# Reading a nanobody's interface with a STAS domain

The surface this nanobody covers is mostly helical, mixing aliphatic side chains with asparagines and arginines, and it takes in a few loop residues. It belongs to the target, a STAS domain-containing protein from Flavobacterium.

Target sequence: MRTRVLTLKPLVMSLKITCNSEIYEINGNMGAQNINSVVNYFHSLINTHPKRIQILFEKDQEIDRICVRALYLLYKKAVSEHVVFQIFSKSKKIEKMFKDEKINHILRKVNL

Starting nanobody (VHH): EVQLVESGGGLVQAGGSLRLSCVASGITLSGLLLAWYRQPPGNERDWVATILDDLTYYADSVKGRFTVSRDNAKNTLYLQMNSLEPEDTATYYCWDTWHRIWGQGTLVTVSS

Computed backbone of the complex, before any changes:
């Protein structure tokens, strides 16, 4: 099992992305201060045309509104590149933000 | 060819104002995740502001003093900088996360 860690610019807490068995786990809160780095990472990944990209938000994580919209842009990019792009969340706070932005249709049920 | 060209930098006294522009060619800025970064002399590039659609976010150090905006008709990203302080001295860069492009930068020098 290979795990890759991307440490983004430090804040009060660092945001880390780890890849474990084809799932990109987001550790830490995603906000405006790190969304550019997150988008750059996944946009580059989509351009390598993997079969799929799976993103998982853990419990008790939060997300700023701009990040939900940016993830929707990534989703649309992935669709245009024929890359399966799936987002799962164990955080009810994140699920609520997606619903408030009317983007909750891109969330998948957690059936882990 | 895709280019971002910053302008509007210069020498200004503390308390003054400047408006930076970032003109894009070869791409349309509307709908993109765009940011301003700055690099103080001898330091790393720091995040300043991010804009996506109608949402804007700022680093704590510039909040209330700087305003990011976009003019879609002119394909230009702006940074209005008010109440400038010597600590704002830096080369300012616009960043297009989607195409992963930096502009060449524009130098802002704030004197006491």
């Amino acid at each position: 099992m290979r795990t890759r860690v991307l440490t983004l610019k430090p804040l009060v807490m660092s945001l880390k992305i780890t890849c474990n068995s084809e799932i990109y786990e987001i550790n830490g809160n995603m906000g405006a201060q790190n969304i550019n780095s997150v988008v750059n990472y996944f946009h580059s990944l989509i351009n390598t045309h993997p079969k799929r990209i799976q993103i998982l938000f853990e419990k008790d994580q939060e997300i700023d509104r701009i990040c939900v919209r940016a993830l929707y842009l990534l989703y649309k990019k992935a669709v245009s590149e024929h890359v399966v792009f799936q987002i799962f969340s164990k955080s009810k706070k994140i699920e609520k933000m997606f619903k408030d932005e009317k983007i909750n249709h891109i969330l998948r049920k957690v059936n882990l | 060819e895709v280019q971002l060209v910053e302008s509007g930098g210069g020498l200004v006294q503390a308390g003054g104002s400047l408006r930076l522009s970032c003109v894009a060619s070869g791409i349309t800025l509307s709908g993109l995740l765009l940011a301003w970064y700055r690099q103080p002399p001898g330091n790393e590039r720091d995040w300043v502001a991010t804009i996506l659609d109608d949402l804007t976010y700022y680093a704590d150090s510039v909040k209330g003093r700087f305003t990011v905006s976009r003019d879609n008709a002119k394909n230009t990203l702006y940074l209005q900088m008010n109440s400038l302080e010597p600590e704002d001295t830096a080369t300012y860069y616009c960043w297009d996360t989607w195409h992963r492009i930096w502009g060449q930068g524009t130098l802002v020098t704030v004197s006491s």

Every structure and outcome here reflects a computed view of the interface, not a laboratory measurement. Residues are numbered sequentially along each chain, without an antibody numbering scheme. Each mutant is built from, and compared with, the parent sequence, meaning the best binder design so far.

## 1. Asp54→Gly and Leu55→Arg

Is pairing Asp54→Gly with Leu55→Arg harmful or helpful? Harmful to predicted binding, apparently, so the parent sequence stays. In the binder's CDR2, Asp54 forms a salt bridge with target Arg69, while Leu55 rests against target Arg65, Ile66 and Arg69. The mutant cannot be placed reliably. Removing an acid and adding a positive charge beside two arginines may cause repulsion, though this pair cannot separate the effects.

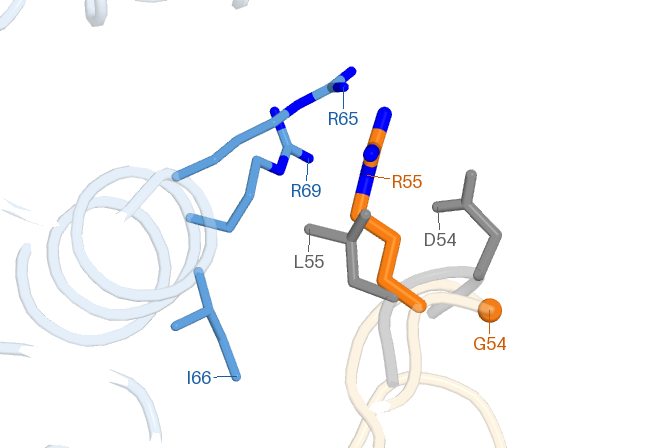
Asp54→Gly and Leu55→Arg beside target Arg65, Ile66 and Arg69, with old side chains gray, new ones orange and target residues blue. Throughout, dashed lines are the polar contacts of just the one model drawn; the text follows the consensus of the predictions, so the two can differ.

## 2. Leu52→Thr and Asp54→Leu

Would Leu52→Thr with Asp54→Leu disrupt binding? Yes, predicted binding is badly disrupted, and both swaps are dropped. Leu52 in CDR2 nestles among target Ile66, Arg69, Ala70 and Leu73. No dependable arrangement emerges for the mutant, but threonine plausibly covers this largely nonpolar patch less well, and leucine at 54 cannot form a salt bridge.

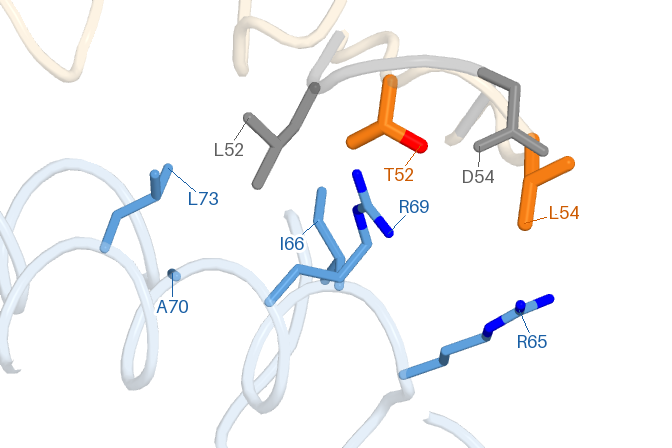
Leu52→Thr and Asp54→Leu with target Arg65, Ile66, Arg69, Ala70 and Leu73.

## 3. Leu55→Tyr

Gain, loss or no change from Leu55→Tyr? A large predicted loss, so leucine stays. The modelled complex becomes too uncertain to assign new contacts. Tyrosine's rigid ring may not fit where leucine lies against target Ile66 and the flanking arginines.

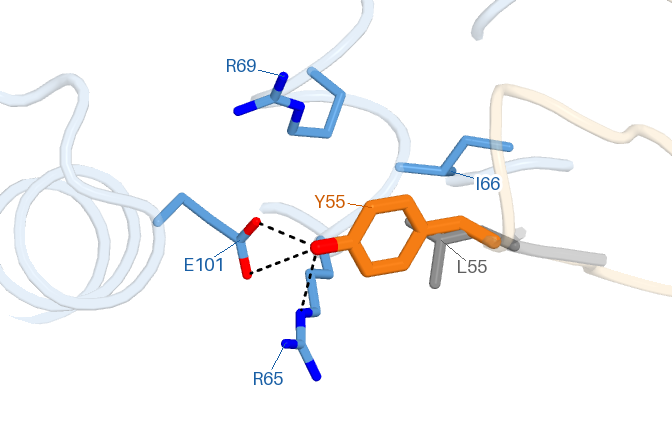
Leu55→Tyr with target Arg65, Ile66, Arg69 and Glu101.

## 4. Ala35→Asn

Imagine a mutant that differs from the parent sequence only by Ala35→Asn. How would its affinity compare? Predicted affinity is roughly unchanged, and the swap is not kept. Ala35 in CDR1 only grazes target Asn36, whereas asparagine hydrogen-bonds to it. However, binder Thr50 loses its own bond to that residue, and framework Trp47 loses contact with target Ala32. The gain and losses may simply cancel.

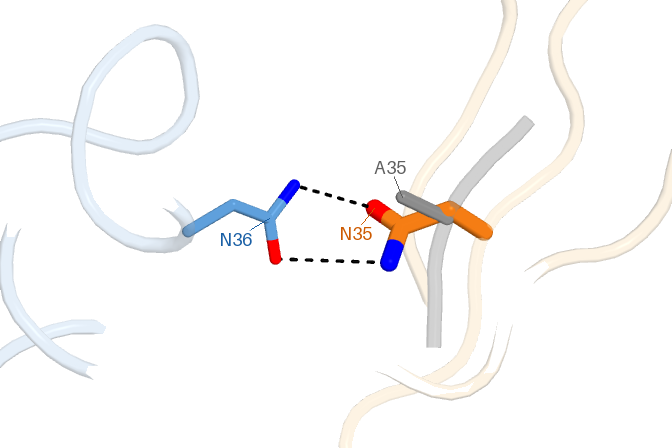
Ala35→Asn beside target Asn36.

## 5. Leu33→Asn and Asp53→Phe

Does combining Leu33→Asn with Asp53→Phe reduce affinity? Yes, computed affinity falls sharply, and the pair is discarded. Leu33 in CDR1 sits against target Ile35, Asn36 and Val39, while Asp53 in CDR2 just brushes target Arg69. The mutant's position on the target is unclear. A polar amide probably suits leucine's greasy surroundings poorly, but replacing an acid with a bulky ring near arginine could also contribute.

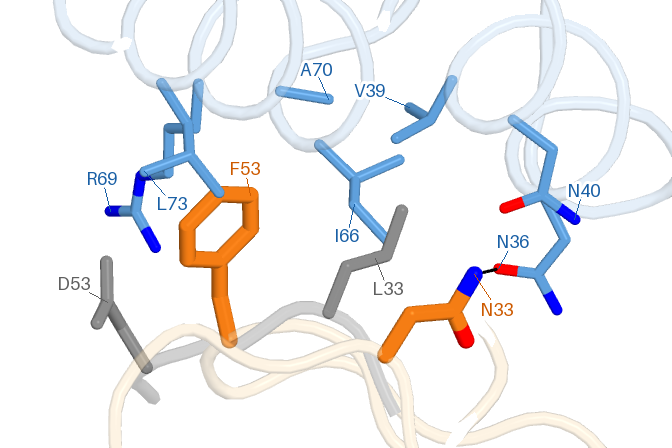
Leu33→Asn and Asp53→Phe with target residues including Asn36, Val39, Ile66 and Arg69.

## 6. Leu55→Ser

Suppose Leu55→Ser were introduced. What would happen to binding? It is predicted to weaken greatly, so the parent sequence stands. Again there is no trustworthy complex to inspect, but serine is probably too small and polar to replace leucine against target Arg65, Ile66 and Arg69. With tyrosine and the arginine-containing pair also faring poorly, this position seems to want a medium-sized aliphatic side chain.

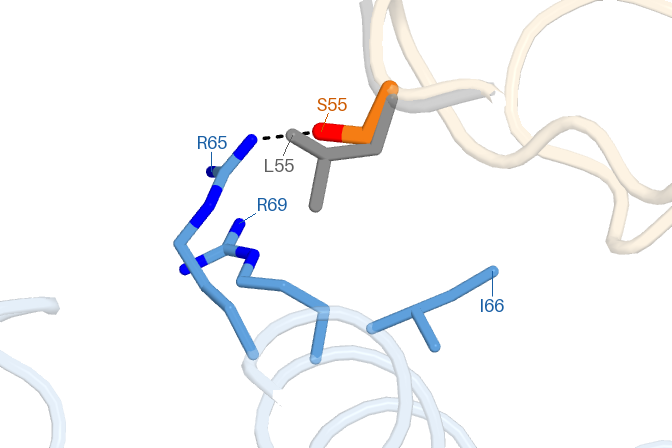
Leu55→Ser with target Arg65, Ile66 and Arg69.

## 7. Tyr57→Glu

Is Tyr57→Glu harmful or helpful? Neither, by the prediction, and tyrosine is retained. This CDR2 ring leans on target Ala32, Asp64 and Ile66. Glutamate still touches the alanine and isoleucine but brings a like charge near target Asp64, and binder Asp54 loses its salt bridge to target Arg69. The preserved packing may matter more here than those electrostatic costs.

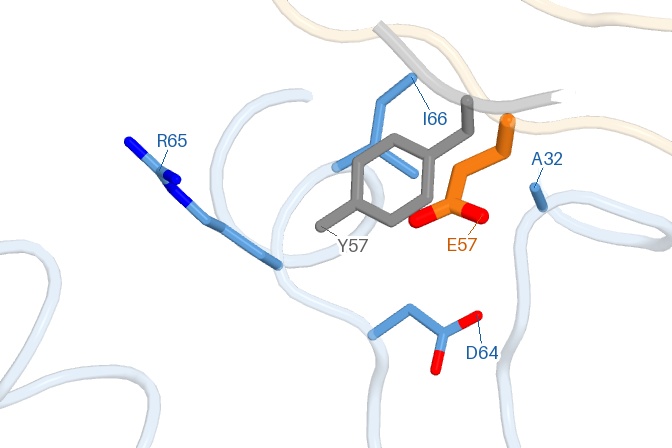
Tyr57→Glu with target Ala32, Asp64, Arg65 and Ile66.

## 8. Asp54→Gly and Arg100→Lys

Would Asp54→Gly with Arg100→Lys disrupt binding? No, modelled binding looks undisturbed, though neither swap is adopted. Glycine gives up the bridge to target Arg69. In CDR3, Arg100 hydrogen-bonds to target Asn40 and Ser44; lysine keeps the serine bond and still rests on the asparagine. Since glycine at 54 is tolerated here, Leu55→Arg becomes the likelier cause of the first mutant's decline.

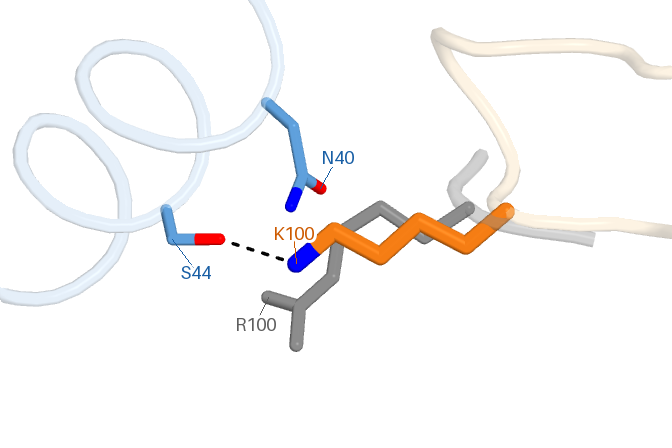
Arg100→Lys with target Asn40 and Ser44.

## 9. Leu32→Ser and Asp54→Glu

Gain, loss or no change from Leu32→Ser plus Asp54→Glu? A large predicted gain, and this mutant becomes the parent sequence. Position 32 in CDR1 makes no lasting target contact with either side chain, and Glu54 preserves the bridge to target Arg69. Meanwhile binder Arg100 settles against target His43, giving up its packing against target Asn40 and its bond to target Ser44.

Glutamate's extra reach might allow a more relaxed salt bridge, or serine might alter how CDR1 sits. The contacts do not explain so large a gain, and neither swap can be credited alone.

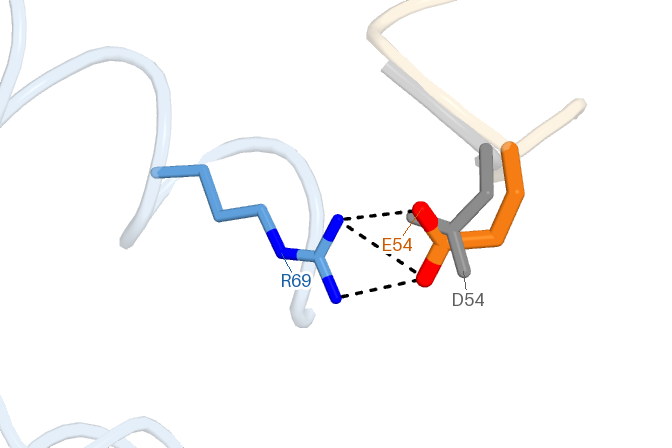
Asp54→Glu beside target Arg69.

## 10. Trp95→Asn and Thr97→Asn

Imagine the new parent sequence with Trp95→Asn and Thr97→Asn. How would its affinity compare? It is expected to be comparable, and the swaps are left behind. In CDR3, position 95 loses its contact with target Asn36. Asn97 still touches that residue and bonds to its backbone, but lacks threonine's contacts with target Val39 and Asn40. Binder Thr50 also loses its bond to target Asn36.

New polar links may compensate: binder Tyr37, Glu54 and Arg100 reach target Asn36, Arg65 and Ser44, respectively.

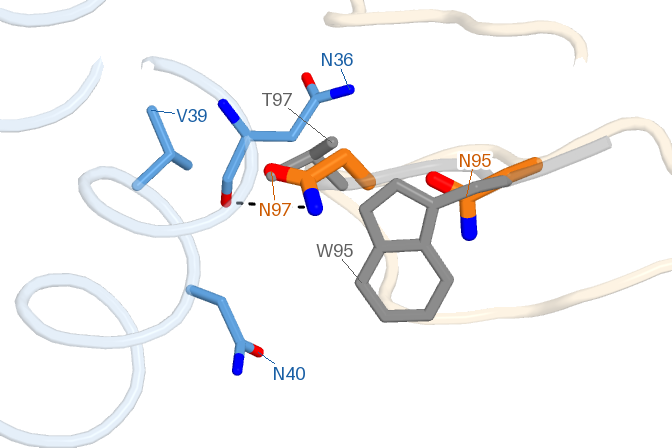
Trp95→Asn and Thr97→Asn with target Asn36, Val39 and Asn40.

## 11. Leu34→Tyr and Thr50→Ser

Does Leu34→Tyr with Thr50→Ser reduce affinity? Yes, predicted affinity drops, so neither is kept. Position 34 in CDR1 has no consistent target contact before or after. In CDR2, Ser50 keeps the hydrogen bond to target Asn36 but, lacking threonine's methyl group, no longer touches target Ile66. Binder Arg100 also shifts from target His43 to Ser44. Lost packing or an indirect effect of the tyrosine could be responsible.

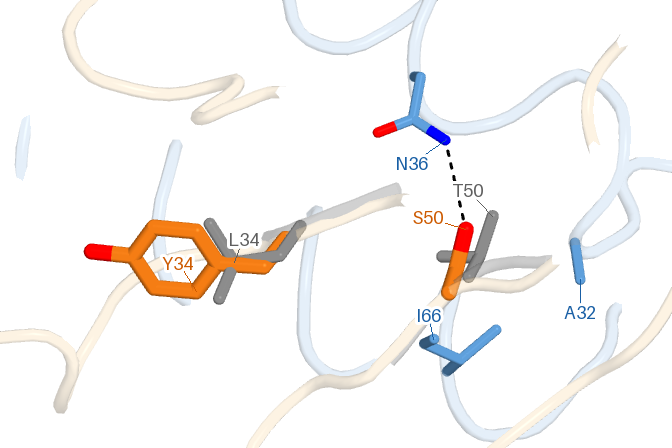
Leu34→Tyr and Thr50→Ser with target Ala32, Asn36 and Ile66.

## 12. Leu34→Lys

Suppose Leu34→Lys were introduced alone. What would happen to binding? It is expected to weaken, so leucine remains. Neither side chain steadily engages the target, yet binder Arg100 again leaves target His43. Leu34 may support the nanobody's fold and loop positions, a job that a charged side chain, and perhaps a bulky ring, would do less well.

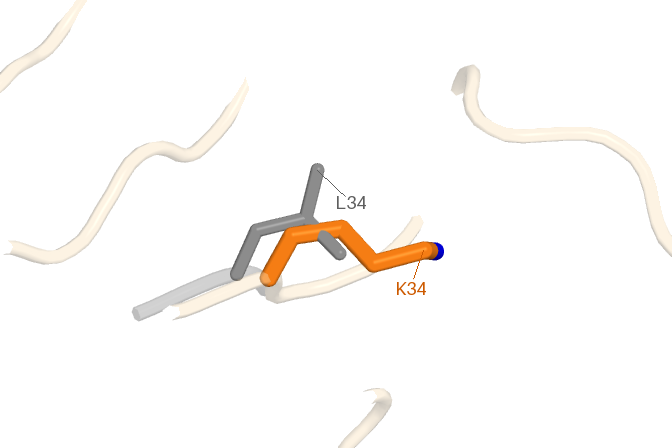
Leu34→Lys, with no target residue near enough to draw.

## 13. Ala35→Gly

Is Ala35→Gly harmful or helpful? Harmful, the prediction suggests, and the swap is set aside. Only a glancing contact with target Asn36 disappears, which hardly explains the result. Since asparagine is tolerated here in the starting design, glycine may loosen the backbone or leave a small cavity that either larger residue fills.

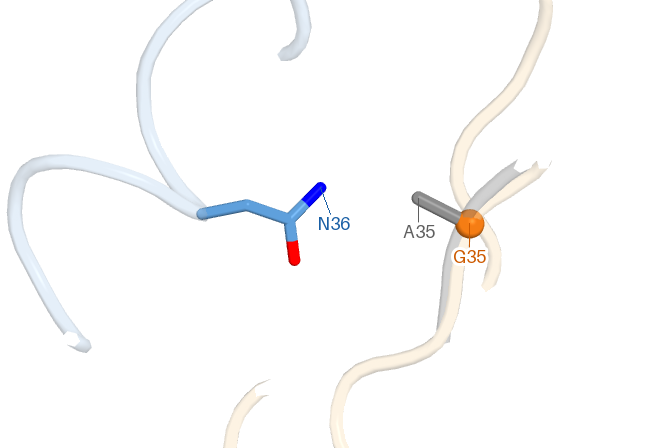
Ala35→Gly beside target Asn36.

## 14. Trp98→Tyr

Would Trp98→Tyr disrupt binding? Yes, modelled binding weakens, and tryptophan stays. Trp98 in CDR3 spreads across target Val39, His43, Leu73, Leu74 and Lys77. Tyrosine keeps just the hydrogen bond from its backbone to target His43. Binder Leu33 and Tyr57 also lose touch with target Ile35 and Asp64, respectively. The smaller ring seems unable to span this broad patch.

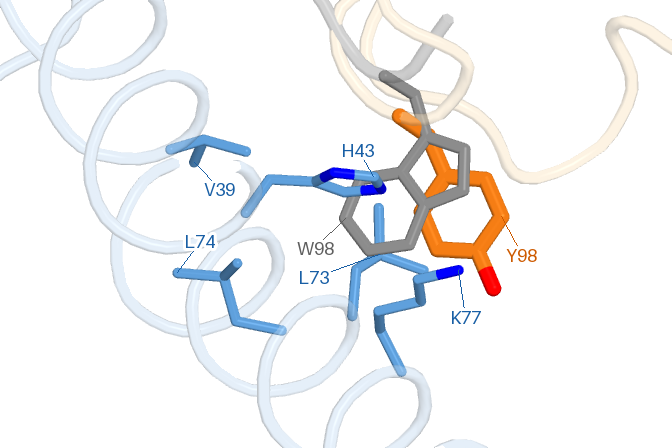
Trp98→Tyr with target Val39, His43, Leu73, Leu74 and Lys77.

## 15. Leu33→Ile

Gain, loss or no change from Leu33→Ile? A predicted loss, so the parent sequence holds. Its Leu33 contacts target Ile35, Asn36, Val39 and Ile66; isoleucine keeps only the valine and turns toward target Ala70 and Leu73. Binder Thr50 and Leu52 lose their respective contacts with target Ile66 and Ala70, although binder Glu54 gains a bridge to target Arg65. Branching closer to the backbone apparently unsettles the neighbouring packing, even with hydrophobicity preserved.

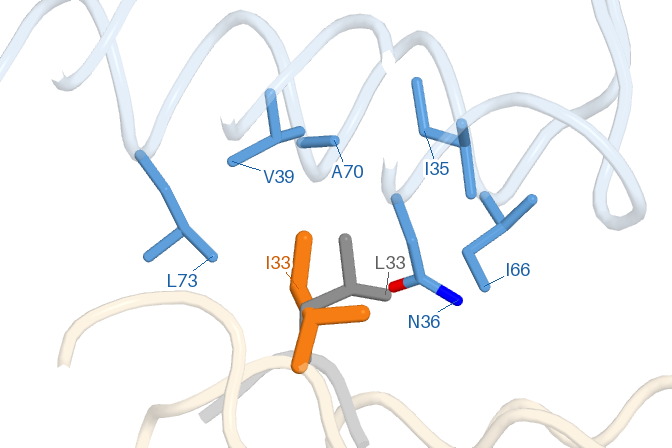
Leu33→Ile with target Ile35, Asn36, Val39, Ile66, Ala70 and Leu73.

## 16. Tyr58→Glu

Imagine a mutant that differs only by Tyr58→Glu. How would its affinity compare? Predicted affinity is higher, and the swap is carried forward. Neither residue at this CDR2 position holds a contact with the target, but binder Thr50 gains a hydrogen bond to the backbone of target Ala32. The benefit is presumably indirect, perhaps a small adjustment in how CDR2 sits.

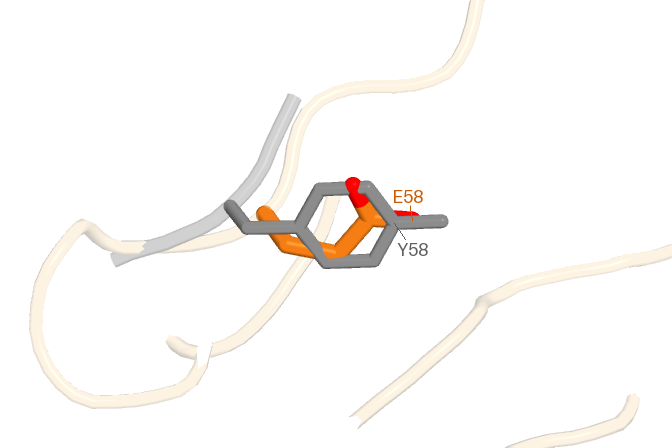
Tyr58→Glu, with no target residue near enough to draw.

## What this target wants from a binder

The best design carries Leu32→Ser, Asp54→Glu and Tyr58→Glu. Its interface is modelled with confidence, and it is predicted to bind far better than the start.

Final sequence: EVQLVESGGGLVQAGGSLRLSCVASGITLSGSLLAWYRQPPGNERDWVATILDELTYEADSVKGRFTVSRDNAKNTLYLQMNSLEPEDTATYYCWDTWHRIWGQGTLVTVSS

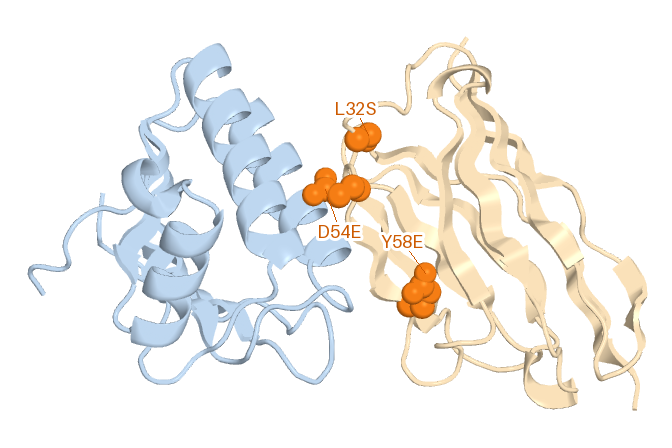
The whole final complex, with the target pale blue, the binder pale orange and the side chains that differ from the start as orange spheres.

The predictions favor a closely fitted nonpolar core: binder Leu33 against target Ile35 and Val39, binder Leu52 and Leu55 around target Ile66, and the broad ring of binder Trp98 reaching from target Val39 to Leu74. Single swaps support positions 33, 55 and 98, while the case for 52 rests on its contacts and a paired swap.

Around that core, they favor binder Thr50 bonding to target Asn36, and glutamate at 54 facing target Arg69, which binder Asp53 also bridges in the final design. Away from direct contact, they favor binder Glu58 and, together with Glu54, Ser32. Binder positions 57, 95, 97 and 100 tolerate the alternatives tried, without benefit.

The predictions argue against resizing or reshaping the binder's contact leucines, making them polar, shrinking Trp98, replacing Leu34 or trimming Ala35 to glycine. An added hydrogen bond or salt bridge is no assurance of better predicted binding when existing packing is lost along the way.